Walking through an antibody interface on the C-deglycosylation enzyme beta subunit

The target is the beta subunit of a C-deglycosylation enzyme from Actinomycetes, and the sequence used here may be a single domain of it.

Target sequence: MFDGYIFTENSLANVEENDKTIGFEMRTRIPYYRGIPLSMVHDVEVEVDGEAVPREDIRFTADDGKHWFTLGEMETVTFFRWEYADEATVRVLQDGGLAPGEHEVLLRVSARVAYIPVPFSGEMKRTVTV

The binder is an antibody Fv, the paired variable domains of a heavy and a light chain. Each chain contacts its target mostly through three hypervariable loops, the CDRs.

Starting design: VH: QVQLQESGPGLVAPSQSLSITCTVSGFSLTFTQINWVRQPPGKGLEWLGMIFSNDYKSYNSALKSRLSISKDNSKSQVFLKMNSLHTDDTARYYCARAEFLPVLYWGQGTTVTVSS VL: DIVLTQSPASLSASVGETVTITCRASGNIDGDLAWYQQKQGKSPQLLVYYASYLEDGVPSRFSGSGSGTQYSLKINSLQPDDFGSYYCQHVRTLPWTFGGGTKLEIK

This is the structural model for those sequences.
Amino acid sequence: MFDGYIFTENSLANVEENDKTIGFEMRTRIPYYRGIPLSMVHDVEVEVDGEAVPREDIRFTADDGKHWFTLGEMETVTFFRWEYADEATVRVLQDGGLAPGEHEVLLRVSARVAYIPVPFSGEMKRTVTV
Amino acid sequence: QVQLQESGPGLVAPSQSLSITCTVSGFSLTFTQINWVRQPPGKGLEWLGMIFSNDYKSYNSALKSRLSISKDNSKSQVFLKMNSLHTDDTARYYCARAEFLPVLYWGQGTTVTVSS
Amino acid sequence: DIVLTQSPASLSASVGETVTITCRASGNIDGDLAWYQQKQGKSPQLLVYYASYLEDGVPSRFSGSGSGTQYSLKINSLQPDDFGSYYCQHVRTLPWTFGGGTKLEIK
């Protein structure tokens, strides 16, 4: 397993907004060695304790939260790029976030490359304590 | 720790088939691409083909009629089969992984000699 | 298929010299090129990917460069441990192919 490349070590945290926990987030890196437009992100998947989160609850930012996208919105984002050196944030909207205690969280990210017939994918599972 | 280990027959007669197993550990075949490369004695590297994480396969154009690559994700094994062997198929055979970067990390290889 | 032509096929050089090995592609590979070192009796090891990115643990005296169809591997201040064979590989379109190799011998 490569050194937390897909799922950055110690990056998972609950997200607070106006004294409410609105969900949780973690950081990732592009599964390719060059930048891609967000429209070329093939998929983002999150599992918590073996259960997939709803895709519609996933939010993605590659610019430290200046622009957030749903997975559906990303399909048409050709003007914004996710660069090789930049971590992105994957946020899951979930009222109350993760409950206190230990969780197994899986993050899977895949990217399309136009001249390769399959997406490049990476995944990592971590045990995290909230 | 990441490992790839090739296991093959050592000696095979001409016209027979070659079967080599690549056993992997420290990573999952559901997210990696496994390449097969051979090197005849004293010669260069020849790419044979690959199997992608989703089972898509690609082969060396000159050899593809004789090659078959398959895998068993649950056993962490990838298989190379080559039919109709000739003595010039004598080589060291490597499996090598490519994860999400298209670069190769190699096993130790196994030598196959095709001789009567 | 994209064919990679390496030159020279063999090269002798002294410790401390700087050497350059070239790799020419028959079509544009846009930087999708890796360099591997193979010491005698060993498996190949990654040196450079994406034409110019140095793999972790590779000494900084190695460097890759190039674009389009023309690529180079440069070894500054050659050390005894650097002798062996060097291969370029493109990873642009399938099938992937290797160059013919360059055998580097220390004088």

Residues are numbered sequentially along each chain shown. Binder residues carry the prefix H: or L: for heavy or light chain; residues without a prefix belong to the target. The structures and the outcomes below are all computed, and no experiment stands behind any of them.

In the starting model, the antibody sat over a largely aromatic surface. On the heavy side, H:Phe31 in the first CDR lay against Arg108 and Glu123, while H:Phe52, H:Asn54 and H:Tyr56 in the second CDR met the loop at Pro117 and Val118. The third heavy CDR reached the middle, with H:Glu99 against Phe2, H:Phe100 against Pro31 and Phe120, and H:Leu101 against Tyr32 and Tyr33. On the light side, L:Asp30 and L:Asp32 formed salt bridges with Arg34, L:Tyr49 and L:Tyr50 covered Tyr33, and L:Leu94 touched Pro117. Each trial below was compared with the baseline, meaning the best design up to that point.

Trial 1 combined two light-chain replacements: aspartate in place of Tyr50, in the second CDR, and tryptophan in place of Thr93, in the third. The pair was predicted to bind far worse, so the baseline stayed. L:Tyr50 had rested on Tyr33 and Arg34, while L:Thr93 had only grazed Tyr115. The variant's model did not settle into a reliable position, so its new contacts cannot be read. Loss of the aromatic ring at L:50 may have contributed, but the pair cannot be separated.

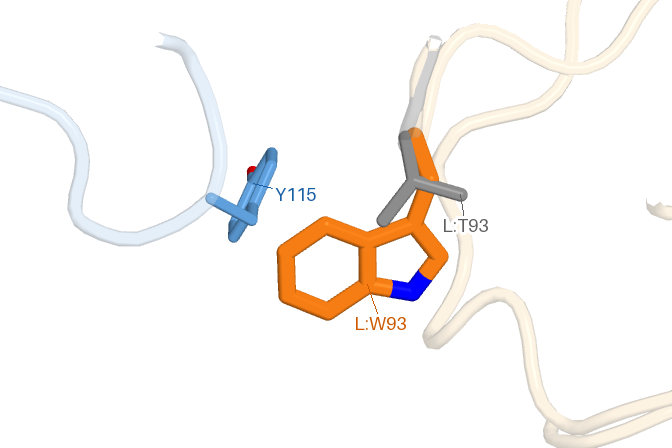
Tryptophan in place of L:Thr93 near Tyr115, laid onto the earlier design's pose, with the old side chain gray, the new one orange and the target's residues blue. Only one of the repeated predictions is pictured each time, with dashes for its possible hydrogen bonds; a bond that most other predictions lack is treated as absent in the text.

Trial 2 also made two changes: proline in place of H:Phe52, in the second heavy CDR, and glutamate in place of L:Asp32, in the first light CDR. Predicted affinity fell sharply, and the baseline was kept. H:Phe52 had covered Pro117 and Val118; L:Asp32 had hydrogen-bonded to Tyr33 and Tyr115 and paired with Arg34. Proline has no aromatic ring, and glutamate keeps the negative charge but is longer. Either change might have done the harm, and the variant gave no dependable arrangement to decide between them.

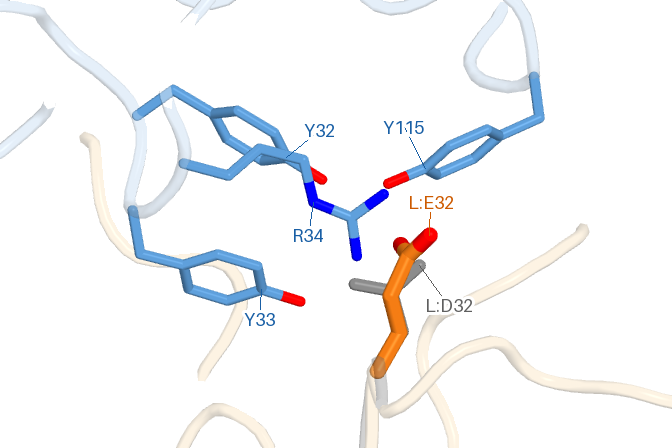
Glutamate in place of L:Asp32, laid onto the earlier design's pose, with Tyr32, Tyr33, Arg34 and Tyr115.

Trial 3 placed tyrosine in place of H:Phe31, in the first heavy CDR. This was predicted to be badly damaging, and the baseline did not change. The phenylalanine had lain against Arg108 and Glu123. Tyrosine keeps the ring and adds a hydroxyl, so a plausible inference is that this spot had no good place for the extra polar group. The model of the variant was too uncertain to confirm it.

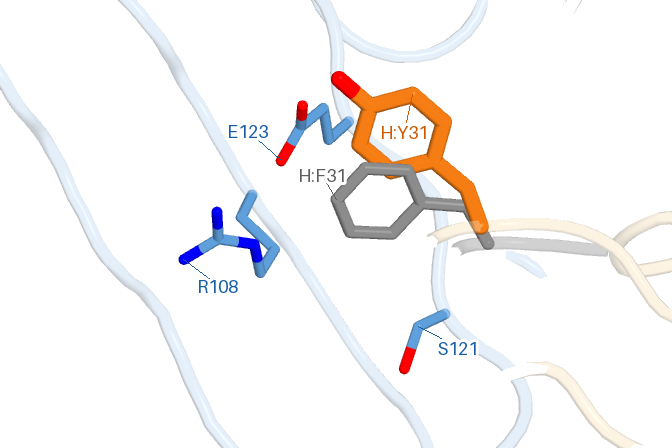
Tyrosine in place of H:Phe31, laid onto the earlier design's pose, with Arg108, Ser121 and Glu123.

Trial 4 tested serine in place of H:Phe100, in the third heavy CDR. The variant came out far behind in the prediction and was not carried forward. H:Phe100 had packed against Pro31 and Phe120. Serine is small and polar, so it probably gave up most of that greasy contact, although no trustworthy pose emerged to show what replaced it.

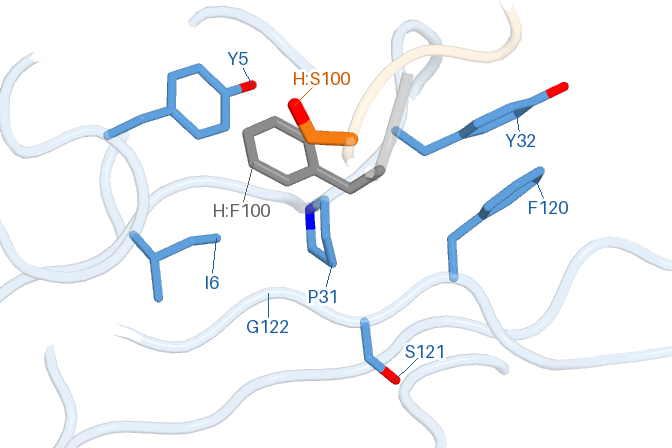
Serine in place of H:Phe100, laid onto the earlier design's pose, with Pro31, Tyr32, Phe120 and neighboring target residues.

Trial 5 put tyrosine in place of H:Asn54, in the second heavy CDR. It was predicted to weaken binding greatly, leaving the baseline as it was. The asparagine had made a modest contact with Val118. Tyrosine is much bulkier, and it may simply have been too large here; again, the modelled complex was too unsettled to test the idea.

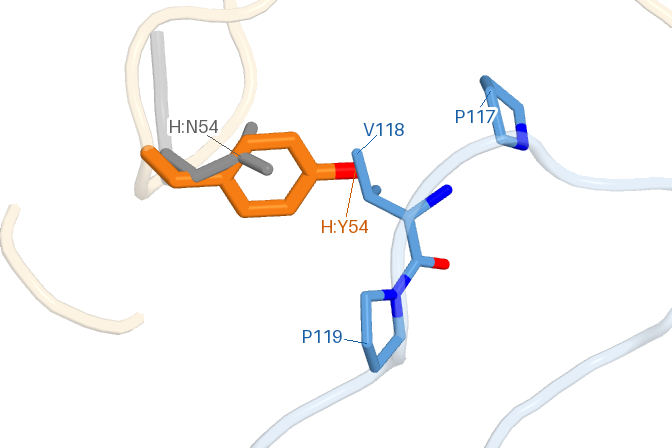
Tyrosine in place of H:Asn54, laid onto the earlier design's pose, with Pro117, Val118 and Pro119.

Trial 6 tried leucine in place of H:Pro102, in the third heavy CDR. It was predicted to strengthen binding, and the leucine version became the baseline. The proline had hardly met Tyr33, whereas the leucine lay against both Phe2 and Tyr33. A flexible, oily side chain plausibly suits these two aromatic neighbors. The gain came despite losses elsewhere: H:Phe52 left Pro117, H:Leu101 left Tyr33, and L:Tyr49 lost its hydrogen bond to Tyr84.

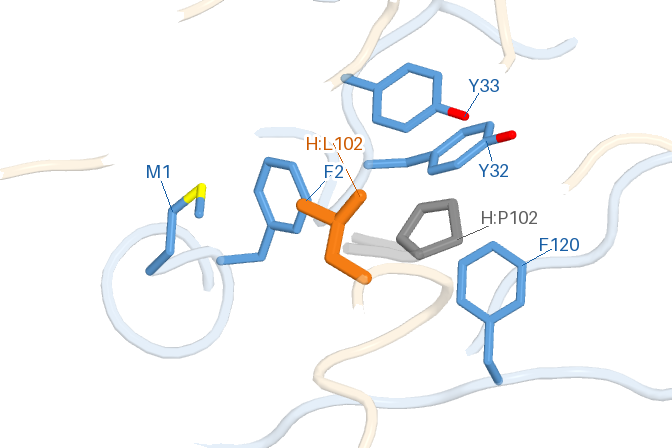
Leucine in place of H:Pro102, with Met1, Phe2, Tyr32, Tyr33 and Phe120.

Trial 7 introduced tyrosine in place of H:Leu104, near the end of the same CDR. The variant came out ahead in the prediction and was carried forward as the baseline. Leucine had touched Met1 alone; tyrosine touched Met1 and Phe2, perhaps because its larger aromatic ring offers more surface. The hydrogen bond from L:Tyr49 to Tyr84 returned, while H:Glu99 lost its contacts with Met1, including a hydrogen bond to that residue's backbone, and its packing against Asp3.

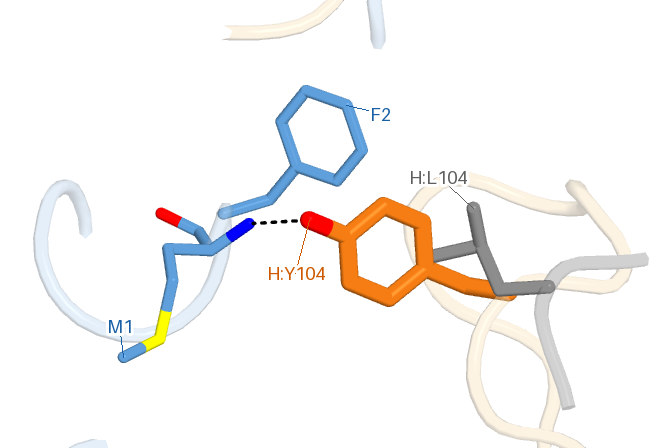
Tyrosine in place of H:Leu104, with Met1 and Phe2.

Trial 8 replaced a charged residue of the third heavy CDR, with valine in place of H:Glu99. Predicted affinity dropped by a large margin, and the baseline stood. The glutamate's side chain had hydrogen-bonded to the backbone of Phe2 and Asp3. Valine still packed on both residues but cannot make such bonds. Removing a negative charge from beside Asp3 did not compensate, which suggests that the hydrogen bonds mattered more than the repulsion.

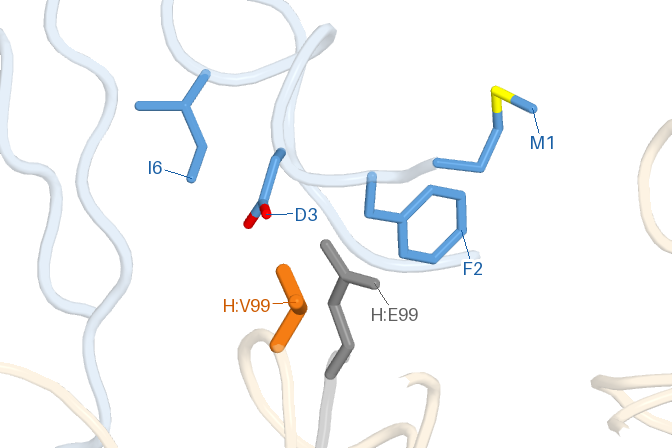
Valine in place of H:Glu99, with Met1, Phe2, Asp3 and Ile6.

Trial 9 paired leucine in place of H:Tyr104, in the third heavy CDR, with alanine in place of L:Thr93, in the third light CDR. Together they were predicted to bind far worse, and neither was kept. Leucine at H:104 touched Met1 but no longer Phe2, in line with trial 7, where tyrosine had improved on leucine by itself. At L:93, threonine and alanine alike barely brushed Tyr115. How much the alanine contributed cannot be told.

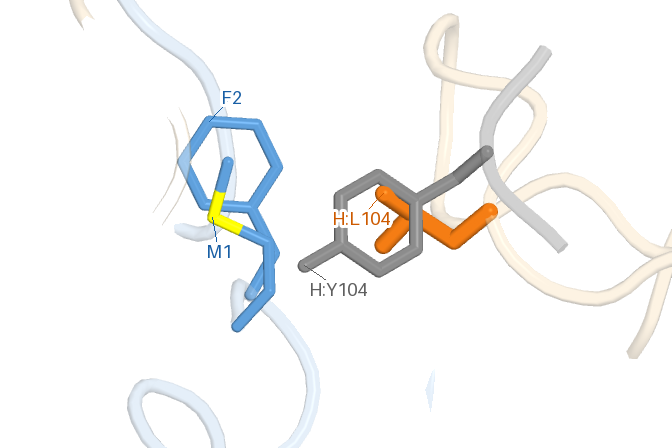
Leucine in place of H:Tyr104, with Met1 and Phe2.

Trial 10 set tyrosine in place of H:Arg97, at the start of the third heavy CDR. It was predicted to weaken binding, though less drastically than the valine at H:99, and the baseline remained. The arginine had formed a salt bridge with Asp3; the tyrosine found no lasting partner on the target. Losing a positive charge opposite a negative one is the likeliest reason.

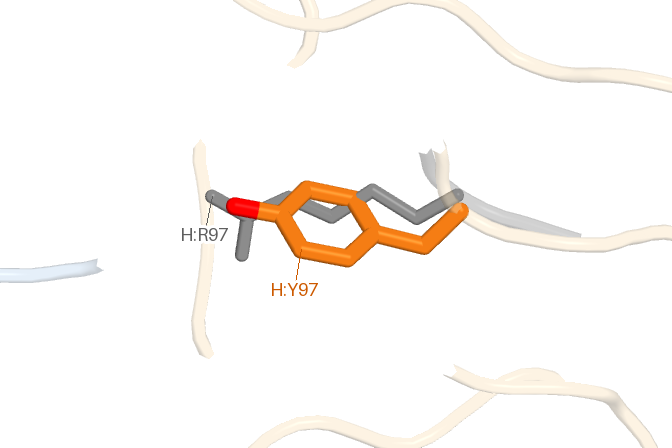
Tyrosine in place of H:Arg97, with the old binder laid onto the new pose and no target residue close enough to be drawn.

Trial 11 returned to H:104, with phenylalanine in place of H:Tyr104. This was predicted to be severely damaging, and the tyrosine stayed in the baseline. Only a hydroxyl separates the two side chains, yet phenylalanine lost the contacts with both Met1 and Phe2. The tyrosine had shown no hydrogen bond to the target, so the contacts do not explain why the hydroxyl should matter so much.

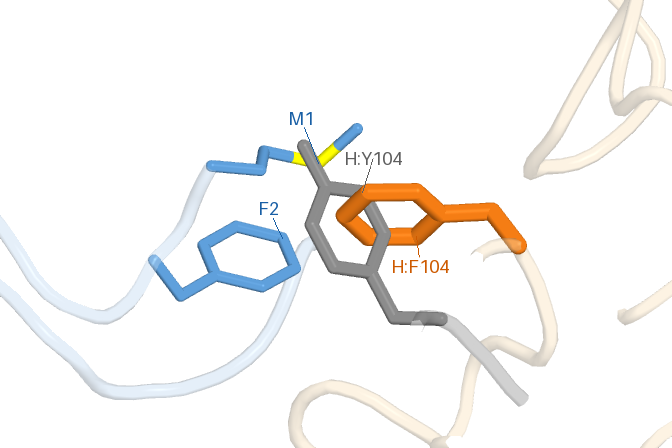
Phenylalanine in place of H:Tyr104, with Met1 and Phe2.

Trial 12 placed arginine in place of L:Tyr50, in the second light CDR. The variant fell far behind in the prediction and was dropped. Arginine still covered Tyr33 and Arg34, and even gained a hydrogen bond to the backbone of Tyr33. However, it brought a second positive charge close to Arg34, and that repulsion probably outweighed the gain.

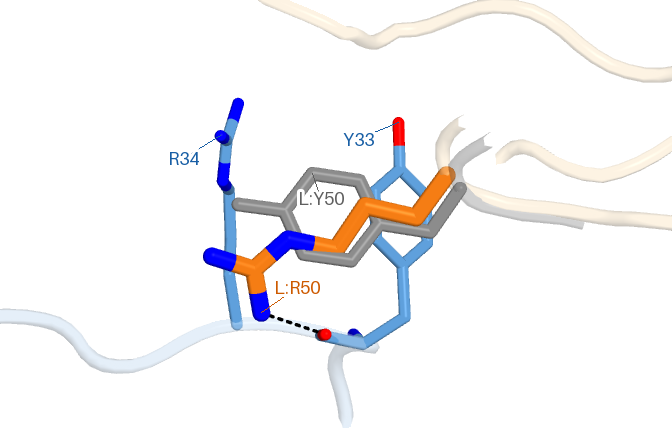
Arginine in place of L:Tyr50, with Tyr33 and Arg34.

Trial 13 joined glycine in place of H:Phe100, in the third heavy CDR, to leucine in place of L:Val91, in the third light CDR. The pair was predicted to be advantageous, and both replacements entered the baseline. Glycine gave up the phenylalanine's broad packing on Phe2, Tyr5, Pro31, Tyr32 and Tyr33. In the same model, H:Glu99 regained its hydrogen bond to the backbone of Met1 and its packing on Met1 and Asp3. Removing a bulky side chain may have let the loop settle closer there, but leucine at L:91, which like valine only skimmed Tyr33 and Tyr115, was never tested separately.

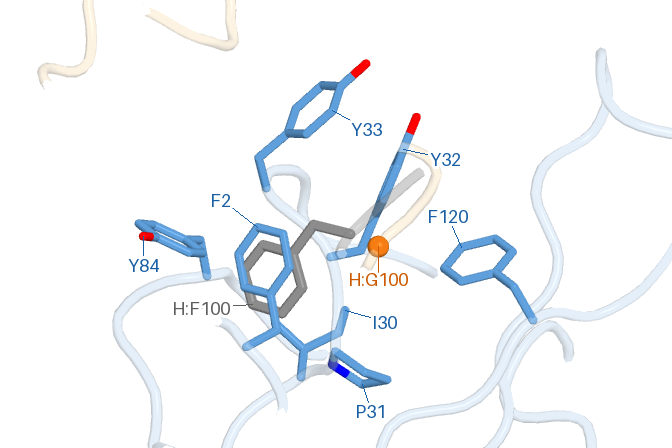
Glycine in place of H:Phe100, with Phe2, Pro31, Tyr32, Tyr33, Phe120 and neighboring target residues.

Trial 14 exchanged one oily side chain for another, with methionine in place of H:Leu101, in the third heavy CDR. It was predicted to bind worse, and the leucine was retained. Methionine still met Ile116 and Phe120 but lost Tyr32. H:Phe52 and L:Trp96 also came away from Ile116, although H:Phe52 picked up Pro117. The leucine's shape probably fitted this pocket better.

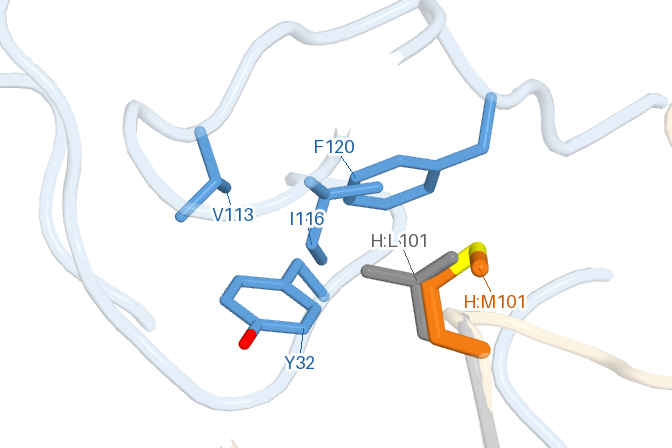
Methionine in place of H:Leu101, with Tyr32, Val113, Ile116 and Phe120.

The best design overall was therefore the one from trial 13, which carried H:Gly100, H:Leu102, H:Tyr104 and L:Leu91. It was predicted to bind far better than the starting design, and its modelled interface was well defined.

Final design: VH: QVQLQESGPGLVAPSQSLSITCTVSGFSLTFTQINWVRQPPGKGLEWLGMIFSNDYKSYNSALKSRLSISKDNSKSQVFLKMNSLHTDDTARYYCARAEGLLVYYWGQGTTVTVSS VL: DIVLTQSPASLSASVGETVTITCRASGNIDGDLAWYQQKQGKSPQLLVYYASYLEDGVPSRFSGSGSGTQYSLKINSLQPDDFGSYYCQHLRTLPWTFGGGTKLEIK

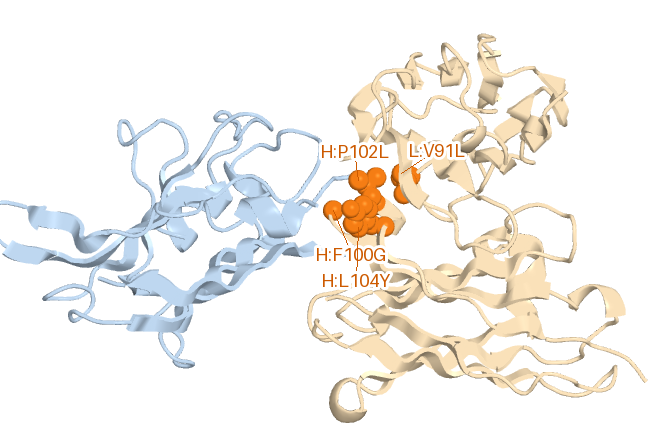
The whole final complex, with the target pale blue, the binder pale orange and the side chains that differ from the start shown as orange spheres.

For this target, the predictions favored a third heavy CDR that grips the start of the chain, around Met1, Phe2 and Asp3. That called for glutamate at H:99 to hydrogen-bond to the backbone, arginine at H:97 to pair with Asp3, and tyrosine at H:104, where both leucine and phenylalanine fared worse. Leucine was favored at H:102 over proline, and at H:101 over methionine, against the neighboring oily and aromatic residues.

Position H:100 calls for caution: serine did badly in the starting design, while glycine succeeded later, in a changed loop and alongside leucine at L:91. Around the edges, the predictions favored keeping phenylalanine at H:31 and asparagine at H:54 over tyrosine. On the light chain, tyrosine at L:50 suited Tyr33 and Arg34, and the acids L:Asp30 and L:Asp32 matched Arg34's charge, though L:Asp30 was never varied. The clearest things to avoid were added positive charge beside Arg34 and the loss of the polar partners at H:97 and H:99. The evidence on H:Phe52, L:Asp32 and L:Thr93 stays open, because their replacements were tried only in pairs.